# Side-chain replacements in a minibinder against a bacterial pyridoxamine 5'-phosphate oxidase N-terminal domain-containing protein

Target sequence: MSNELRQQILAYIESHNTMTLGTSQRDVPWTATVFYASDDLRLYFFSAPESRHCQNLAGNPRVAVTIQEDYRDWRKIKGIQLEGKVSLVDSVLGKAKAMAAYARKYPEVMKVFADPAGGAFYQAFLKVKFYRVVPERLFYIDNEKFGFGKRQELILGE

Starting binder: QLKFKDVKNKEELLVFLEFKFFLAYTKFLKSHDNKISDEEEEAFDEESEKEGKEIIKEFYKRQ

This is the structural model for those sequences.
């Protein structure tokens, strides 16, 4: 049962592309939507370290995340909710693995990583860092399968 | 794309290594159907760190 839930969650993560990060500083919440890739349940994103969400995470690594579509019919809502911690990916090998996660899901991204002289997009990319989200608690919502208000928690570790 | 012989400074050296290990890790995952054990990943990491140290050492010898 928990292995089936894990596989549903992994499939949902793989089939989606953006996540919304909930960050905070001094109890003031902030949300930002970022383009992610994944390795198992770990999520990568890249952003400018000067962004408000990255500044918040530098002072407080705790994060909430949602992955979901925009639904017209609330009875059909599906999605991921999680809480966890974010860390900067700052080693050569760590960056290589983050790049591999993106390239596996988005093969055309290899051309961007491989072409350091690739114009305005590449120059903007030099100003970003990779970050990794490690979930501590993770929930799956599927109103059609589980019913309204009956989200399922994936038990991590232990 | 960036060849080791053309690396001029530390910033370019890091980019070279990042891309080198990105390609190596991608091939490693593919040869294991994108499923590796913790032991397999640790072995890959150790070999990569060893190779990276040798390349860094070689770069600074030519300075």
């Amino acid at each position: 049962m928990s292995n089936e839930l894990r596989q549903q969650i992994l499939a949902y993560i793989e089939s989606h592309n953006t996540m919304t990060l909930g960050t905070s500083q001094r109890d003031v919440p902030w949300t930002a939507t970022v383009f992610y890739a994944s390795d198992d349940l770990r999520l990568y994103f890249f952003s400018a370290p000067e962004s408000r969400h990255c500044q918040n995470l530098a002072g407080n690594p705790r994060v909430a995340v949602t992955i979901q579509e925009d639904y017209r019919d609330w009875r059909k809502i599906k999605g991921i909710q999680l809480e966890g911690k974010v860390s900067l990916v700052d080693s050569v090998l760590g960056k290589a693995k983050a790049m591999a996660a993106y390239a596996r899901k988005y093969p055309e991204v290899m051309k961007v990583f491989a072409d350091p002289a690739g114009g305005a997009f590449y120059q903007a990319f030099l100003k970003v860092k990779f970050y990794r989200v490690v979930p501590e608690r993770l929930f799956y919502i599927d109103n059609e399968k589980f019913g309204f208000g009956k989200r399922q928690e994936l038990i991590l570790g232990e | 794309q960036l060849k080791f012989k053309d690396v001029k400074n530390k910033e370019e050296l890091l980019v070279f290594l990042e891309f080198k290990f990105f390609l190596a890790y991608t091939k490693f995952l593919k040869s294991h159907d994108n499923k590796i054990s913790d032991e397999e990943e640790e072995a890959f990491d150790e070999e990569s760190e060893k190779e990276g140290k040798e390349i860094i050492k070689e770069f600074y010898k030519r300075q």

All structures and binding changes described here are computed predictions, not measurements.

## Asp45→Phe

Computed against the starting design, Asp45→Phe is strongly negative for binding. Asp45, in the binder's second helix, lies against target Leu93 and forms a salt bridge with target Lys97. Phenylalanine touches both but cannot pair with the lysine's charge, which probably explains much of the loss. The starting design remains the running best.

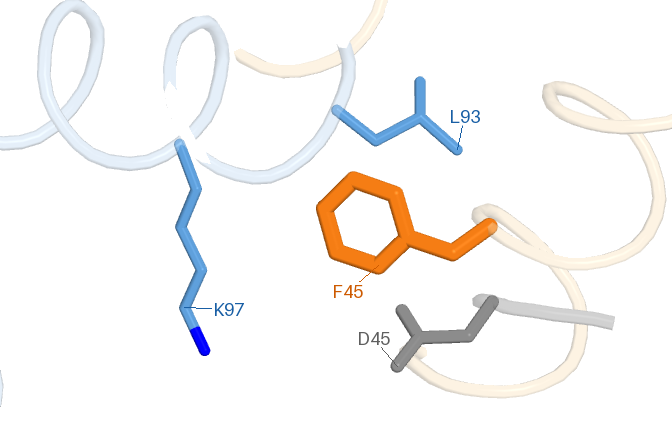
Asp45→Phe beside target Leu93 and Lys97, with the old side chain gray, the new one orange and target residues blue. These views use one predicted model apiece and draw its polar contacts as dashes; a bond that most other predictions lack is treated as absent in the text.

## Glu12→Gln and Leu29→Met

As for Glu12→Gln with Leu29→Met, the binder is predicted to bind about as well as before. Both sit in its first helix. Position 12 has no lasting target contact either way, and Met29 only grazes target Asp39. Binder Tyr25 gains a hydrogen bond to Asp39 without evident benefit, and the pair is dropped.

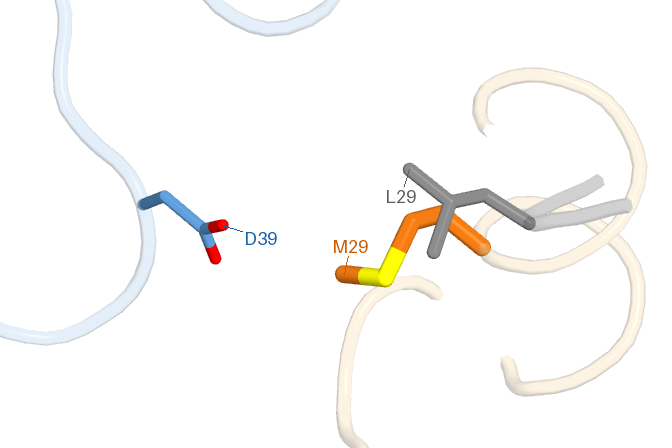
Leu29→Met near target Asp39.

## Val15→Phe

Val15→Phe leaves predicted binding flat against the running best. Valine, in the first helix, makes no consistent target contact here, whereas the larger ring reaches target Pro116 and Tyr122. Added contact does not always bring a predicted gain, and valine stays.

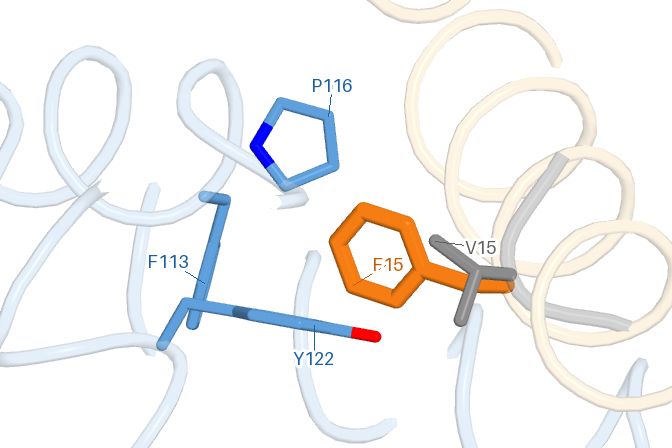
Val15→Phe with target Phe113, Pro116 and Tyr122.

## Glu18→Val and Thr26→Tyr

Together, Glu18→Val and Thr26→Tyr are computed to be positive for binding. Val18 gives up glutamate's salt bridge with target Lys95, but still rests against Val92 and Lys95 and adds Phe125. Farther along the first helix, threonine only brushes target Ala100, while Tyr26 reaches Ala103 and Met110. Binder Val15 also settles against target Tyr122 and Phe125.

Fuller coverage of this nonpolar surface plausibly outweighs the lost charge pair, though neither replacement can be credited alone. Both are carried forward in the new running best.

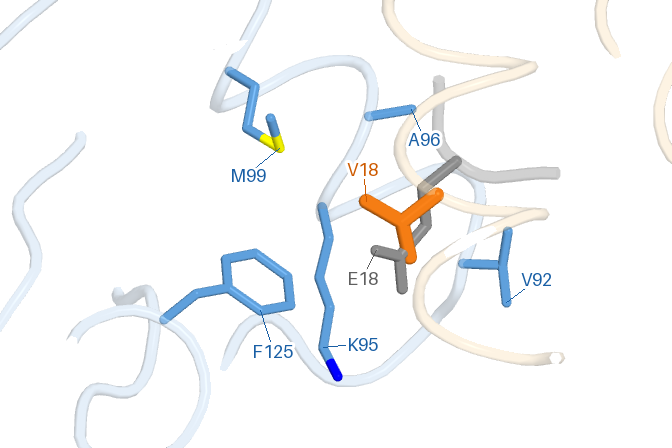
Glu18→Val among target Val92, Lys95, Ala96, Met99 and Phe125.

## Ser48→Tyr

With Ser48→Tyr, the binder is expected to bind worse. The small serine in the second helix sits against target Leu93, while tyrosine finds no stable contact. The ring may be too bulky for that spot, and serine is retained.

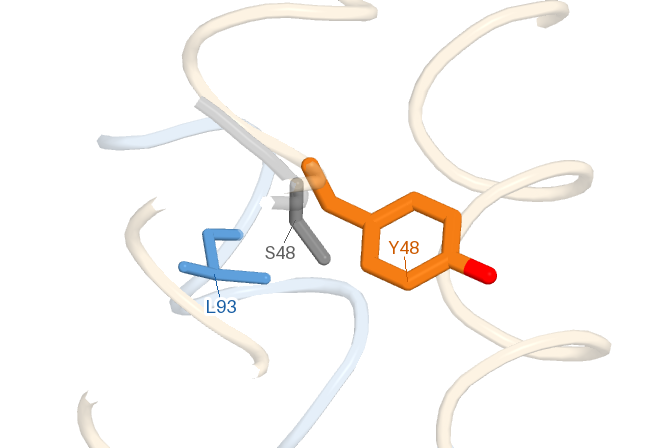
Ser48→Tyr near target Leu93.

## Phe22→Leu and Asn34→Gln

Phe22→Leu and Asn34→Gln bring modelled binding down from the running best. From the first helix, Phe22 spans target Ala96, Met99, Ala100, Ala103, Met110 and Phe113. Leucine keeps only Met99, Ala100 and Phe113. In the binder's loop, Gln34 meets target Arg104 just as asparagine does. Position 22 is therefore the likelier cause, although this variant cannot separate the two. Neither is kept.

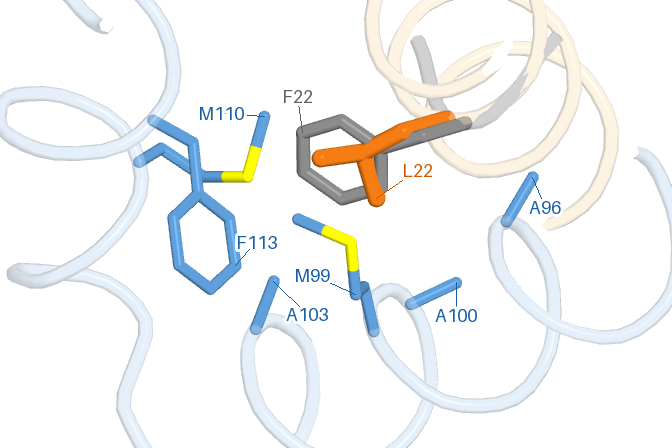
Phe22→Leu among target Ala96, Met99, Ala100, Ala103, Met110 and Phe113.

## Phe22→Pro

Phe22→Pro computes as strongly negative for binding. The binder can no longer be placed reliably on the target, so its contacts cannot be read. Proline removes the aromatic ring and also lacks the backbone NH that a helix uses for hydrogen bonding, so it may harm both interface and fold. It is discarded.

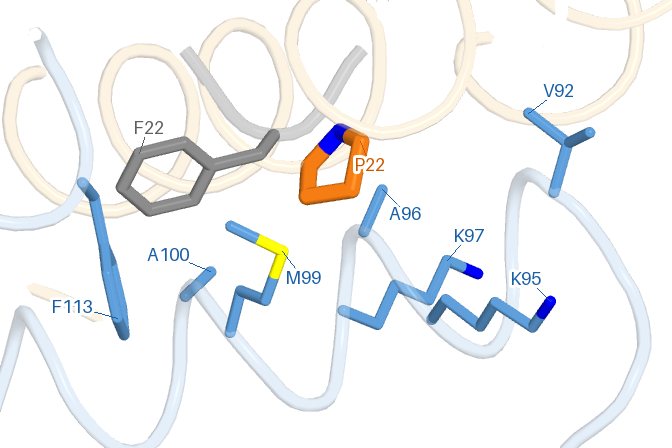
Phe22→Pro laid onto the earlier design's pose, with target Ala96, Met99, Ala100 and Phe113 among the residues drawn.

## Gln1→Met and Lys53→Arg

As for Gln1→Met with Lys53→Arg, predicted binding ends up about where it was. At the binder's N-terminus, either side chain only skims target Ala114 and Pro116. Position 53, in the second helix, keeps its positive charge and still makes no steady contact. The running best stands.

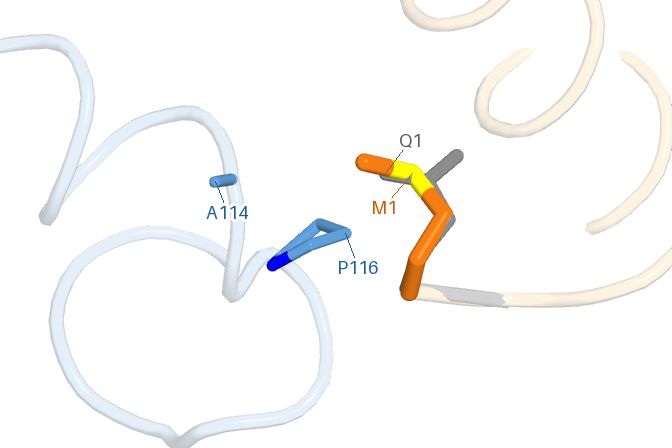
Gln1→Met near target Ala114 and Pro116.

## Phe22→Leu

Phe22→Leu by itself lowers predicted binding against the running best. Leucine touches target Ala96, Met99, Ala100 and Phe113, but again misses Ala103 and Met110. This replacement is thus enough to cause a decline without Asn34→Gln. Hydrophobicity alone seems insufficient here, with the ring's breadth also mattering, and Phe22 stays.

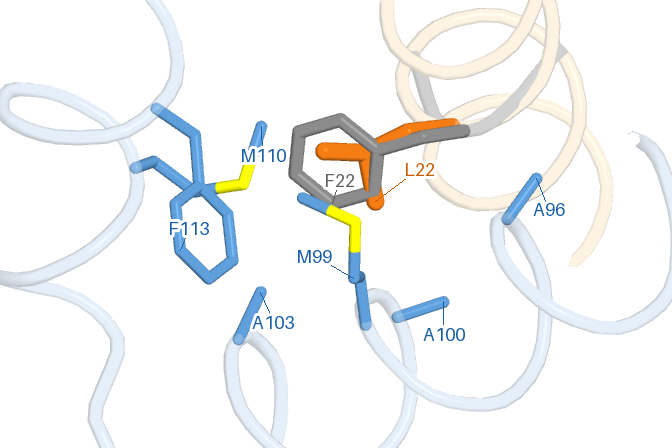
Phe22→Leu on its own, with target Ala96, Met99, Ala100, Ala103, Met110 and Phe113.

## Phe22→Asn and Glu41→Lys

The computed effect of Phe22→Asn with Glu41→Lys is strongly negative for binding. Asn22 hydrogen-bonds to target Arg104 and the backbone of Ala100, but loses most of the ring's nonpolar contacts. In the second helix, Glu41's salt bridge with target Lys97 gives way to one between Lys41 and target Asp39.

The binder shifts, and its Val18 leaves target Val92 and Lys95. The new polar bonds apparently cannot make up for the original fit, and both replacements are dropped.

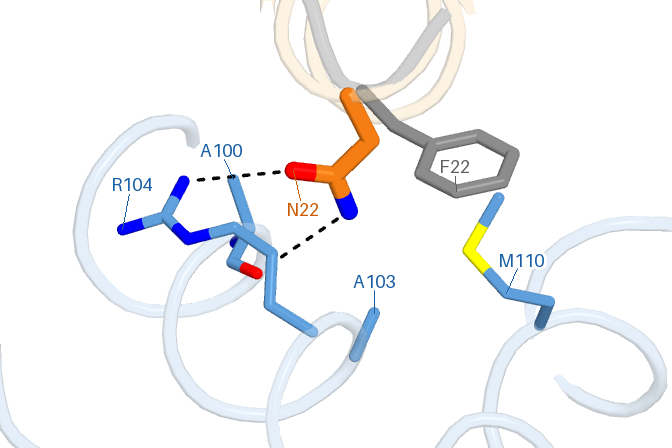
Phe22→Asn with the old binder laid onto the new pose, beside target Ala100, Ala103, Arg104 and Met110.

## Val18→Ile

After Val18→Ile, the binder is predicted to bind much as before. Isoleucine meets the same target residues, Val92, Lys95 and Phe125, while binder Val15 loses touch with Phe125. Either branched nonpolar side chain seems to suit the site, and valine remains.

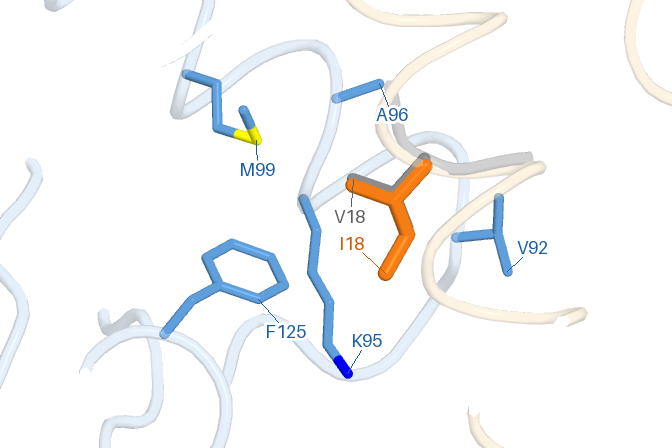
Val18→Ile among target Val92, Lys95, Ala96, Met99 and Phe125.

## Leu14→His

Leu14→His on the binder sends predicted binding up from the running best. Leucine, in the first helix, makes only glancing contact with target Val92. Histidine lies against Val92 and Lys95 and hydrogen-bonds to the lysine. A ring that offers both a flat face and polar nitrogens probably suits this meeting of nonpolar and charged surface. This variant becomes the running best.

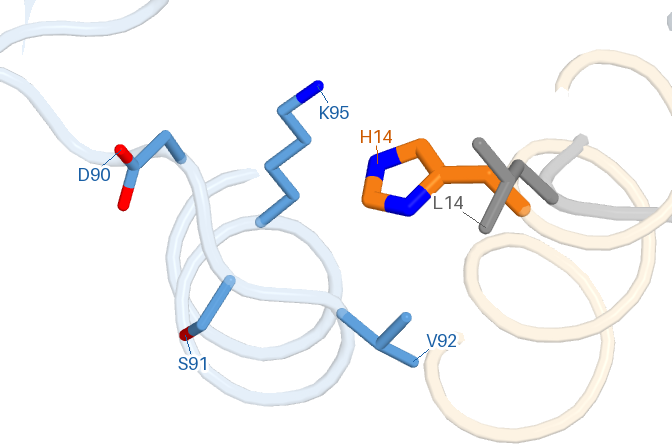
Leu14→His with target Asp90, Ser91, Val92 and Lys95.

## Gln1→Met and Glu49→Asn

Gln1→Met with Glu49→Asn is computed to be flat for binding. Met1, like glutamine, merely brushes the target around Ala114 and Pro116. Asn49, in the second helix, grazes target Leu93, where glutamate has no consistent contact. Such light touches appear to add little, and neither replacement is adopted.

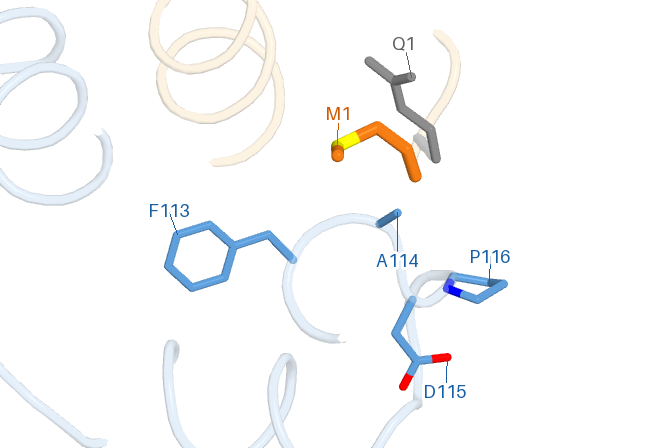
Gln1→Met near target Phe113, Ala114, Asp115 and Pro116.

## Phe19→Trp and Leu29→Lys

As for Phe19→Trp with Leu29→Lys, modelled binding stays about the same. Phe19, in the first helix, contacts target Met99, Pro116 and Phe121. Tryptophan keeps Pro116 and trades the others for a hydrogen bond to the backbone of target Phe113. Lys29 exchanges leucine's faint contact with target Ala100 for a salt bridge with Asp39. Gains and losses may cancel, and the running best is unchanged.

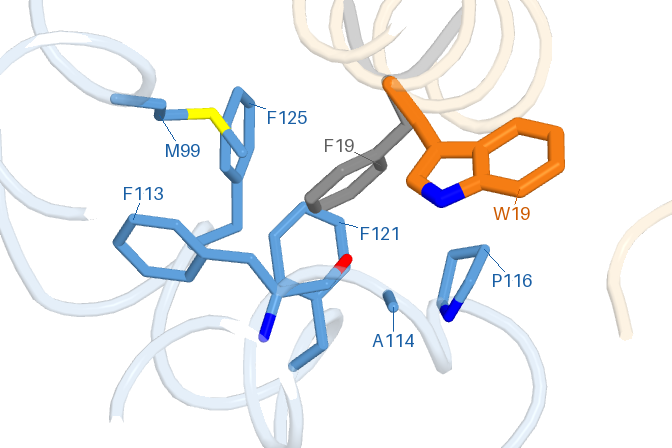
Phe19→Trp among target Met99, Phe113, Ala114, Pro116, Phe121 and Phe125.

## Phe19→Leu and Phe44→Gln

Phe19→Leu and Phe44→Gln take predicted binding below the running best. Leu19 retains target Phe121 but loses Met99 and Pro116. In the second helix, Gln44 gives up phenylalanine's marginal contact with target Leu93. The shorter reach at 19 is a plausible cause, though losing a ring at 44 could also affect the binder's own packing. Both phenylalanines stay.

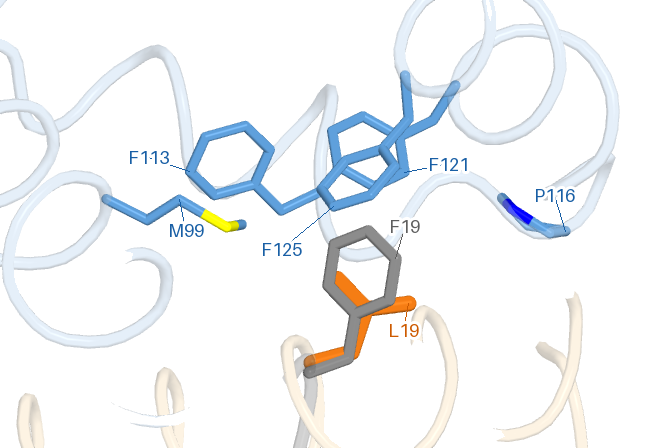
Phe19→Leu with target Met99, Phe113, Pro116, Phe121 and Phe125.

## Tyr25→Asp

Computed against the running best, Tyr25→Asp is strongly negative for binding. Tyrosine, in the first helix, lies against target Lys97 and Ala100. Aspartate still touches Ala100 and forms a salt bridge with Lys97, but offers far less surface. That lysine already pairs with binder Glu41 and Asp45, so another acid may be worth less than a ring covering its hydrocarbon stem. Tyr25 is retained.

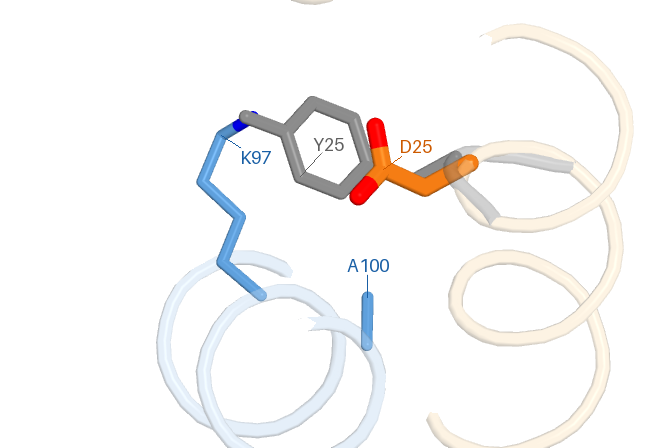
Tyr25→Asp beside target Lys97 and Ala100.

## Val15→Thr

With Val15→Thr, the binder is expected to bind about as well as before. Threonine, similar in shape but more polar, keeps target Tyr122 and loses Phe125. Given the earlier result with phenylalanine, this position seems tolerant. Valine stays.

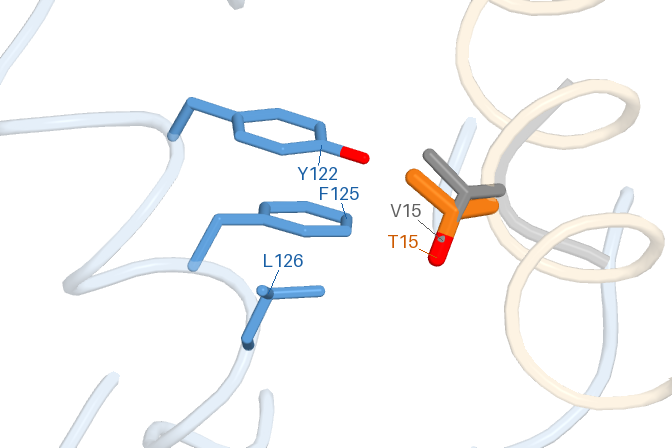
Val15→Thr near target Tyr122, Phe125 and Leu126.

## Glu41→Pro and Phe44→Ile

Glu41→Pro and Phe44→Ile send predicted binding far below the running best. Glu41 sits near the like charge of target Asp39 but forms a salt bridge with Lys97, and proline makes neither contact. Ile44 loses the light touch on target Leu93, and binder Tyr25 slips off target Ala100. The missing salt bridge and a disturbed second helix could both contribute. The pair is discarded.

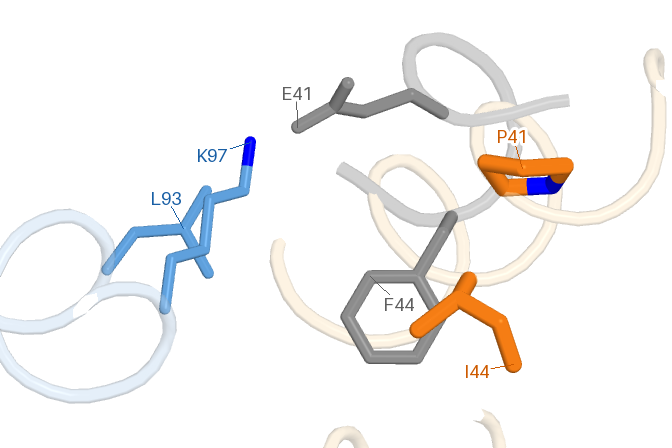
Glu41→Pro and Phe44→Ile with target Leu93 and Lys97.

## Phe22→Glu and Tyr26→Phe

As for Phe22→Glu with Tyr26→Phe, the binder is predicted to bind far worse. Glu22 keeps target Ala96, Met99 and Ala100 but loses Ala103, Met110 and Phe113. Phe26 does not hold tyrosine's contacts with Ala103 and Met110. A charge on this nonpolar patch is probably costly, but the variant cannot show whether Tyr26's hydroxyl matters. Neither replacement is kept.

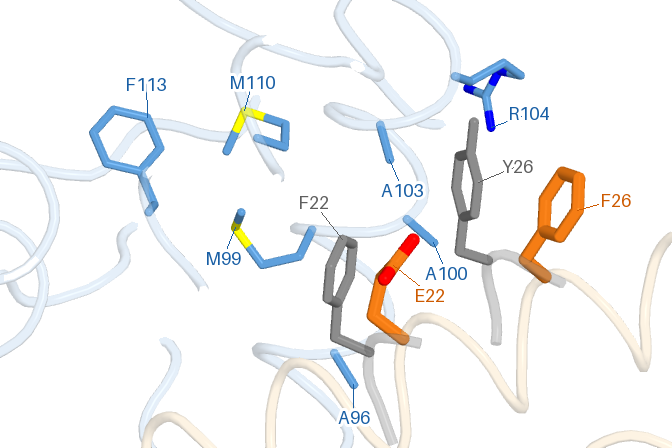
Phe22→Glu and Tyr26→Phe with target Ala96, Met99, Ala100, Ala103, Arg104, Met110 and Phe113.

## The final design

The best design overall carries Leu14→His, Glu18→Val and Thr26→Tyr. It is predicted to bind better than the starting design, and its interface is modelled with confidence.

Final binder: QLKFKDVKNKEELHVFLVFKFFLAYYKFLKSHDNKISDEEEEAFDEESEKEGKEIIKEFYKRQ

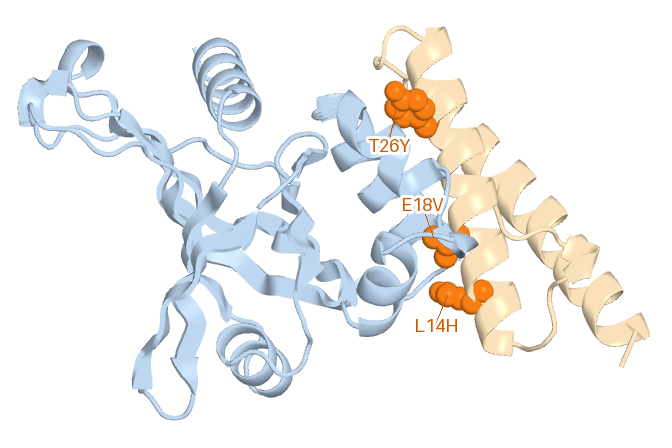
The final complex, with the target pale blue, the binder pale orange and the side chains that differ from the start as orange spheres.

## What this target wants from a binder

The predictions favor broad nonpolar coverage of the target's helical surface by the binder's first helix. Phe22 is central, spanning target Ala96, Met99, Ala100, Ala103, Met110 and Phe113, and every variant that replaces it fares worse. Tyr25 is favored over target Lys97 and Ala100. Less certainly, since they change only in pairs, a large aromatic suits position 19 near target Pro116, and Tyr26 suits target Ala103 and Met110.

Around target Val92 and Lys95, the predictions favor valine or isoleucine at binder position 18 and a hydrogen-bonding histidine at 14. On the second helix, they favor Asp45, and probably Glu41, paired with target Lys97, and a small serine at 48 beside target Leu93. Binder positions 1, 12, 15, 29, 49 and 53 appear tolerant of the replacements tried.

The predictions argue against trading the central rings for smaller or charged side chains, putting proline in the helices, or giving up the acids at target Lys97. A new salt bridge or hydrogen bond does not rescue any variant that loses the ring at binder position 22 or 25.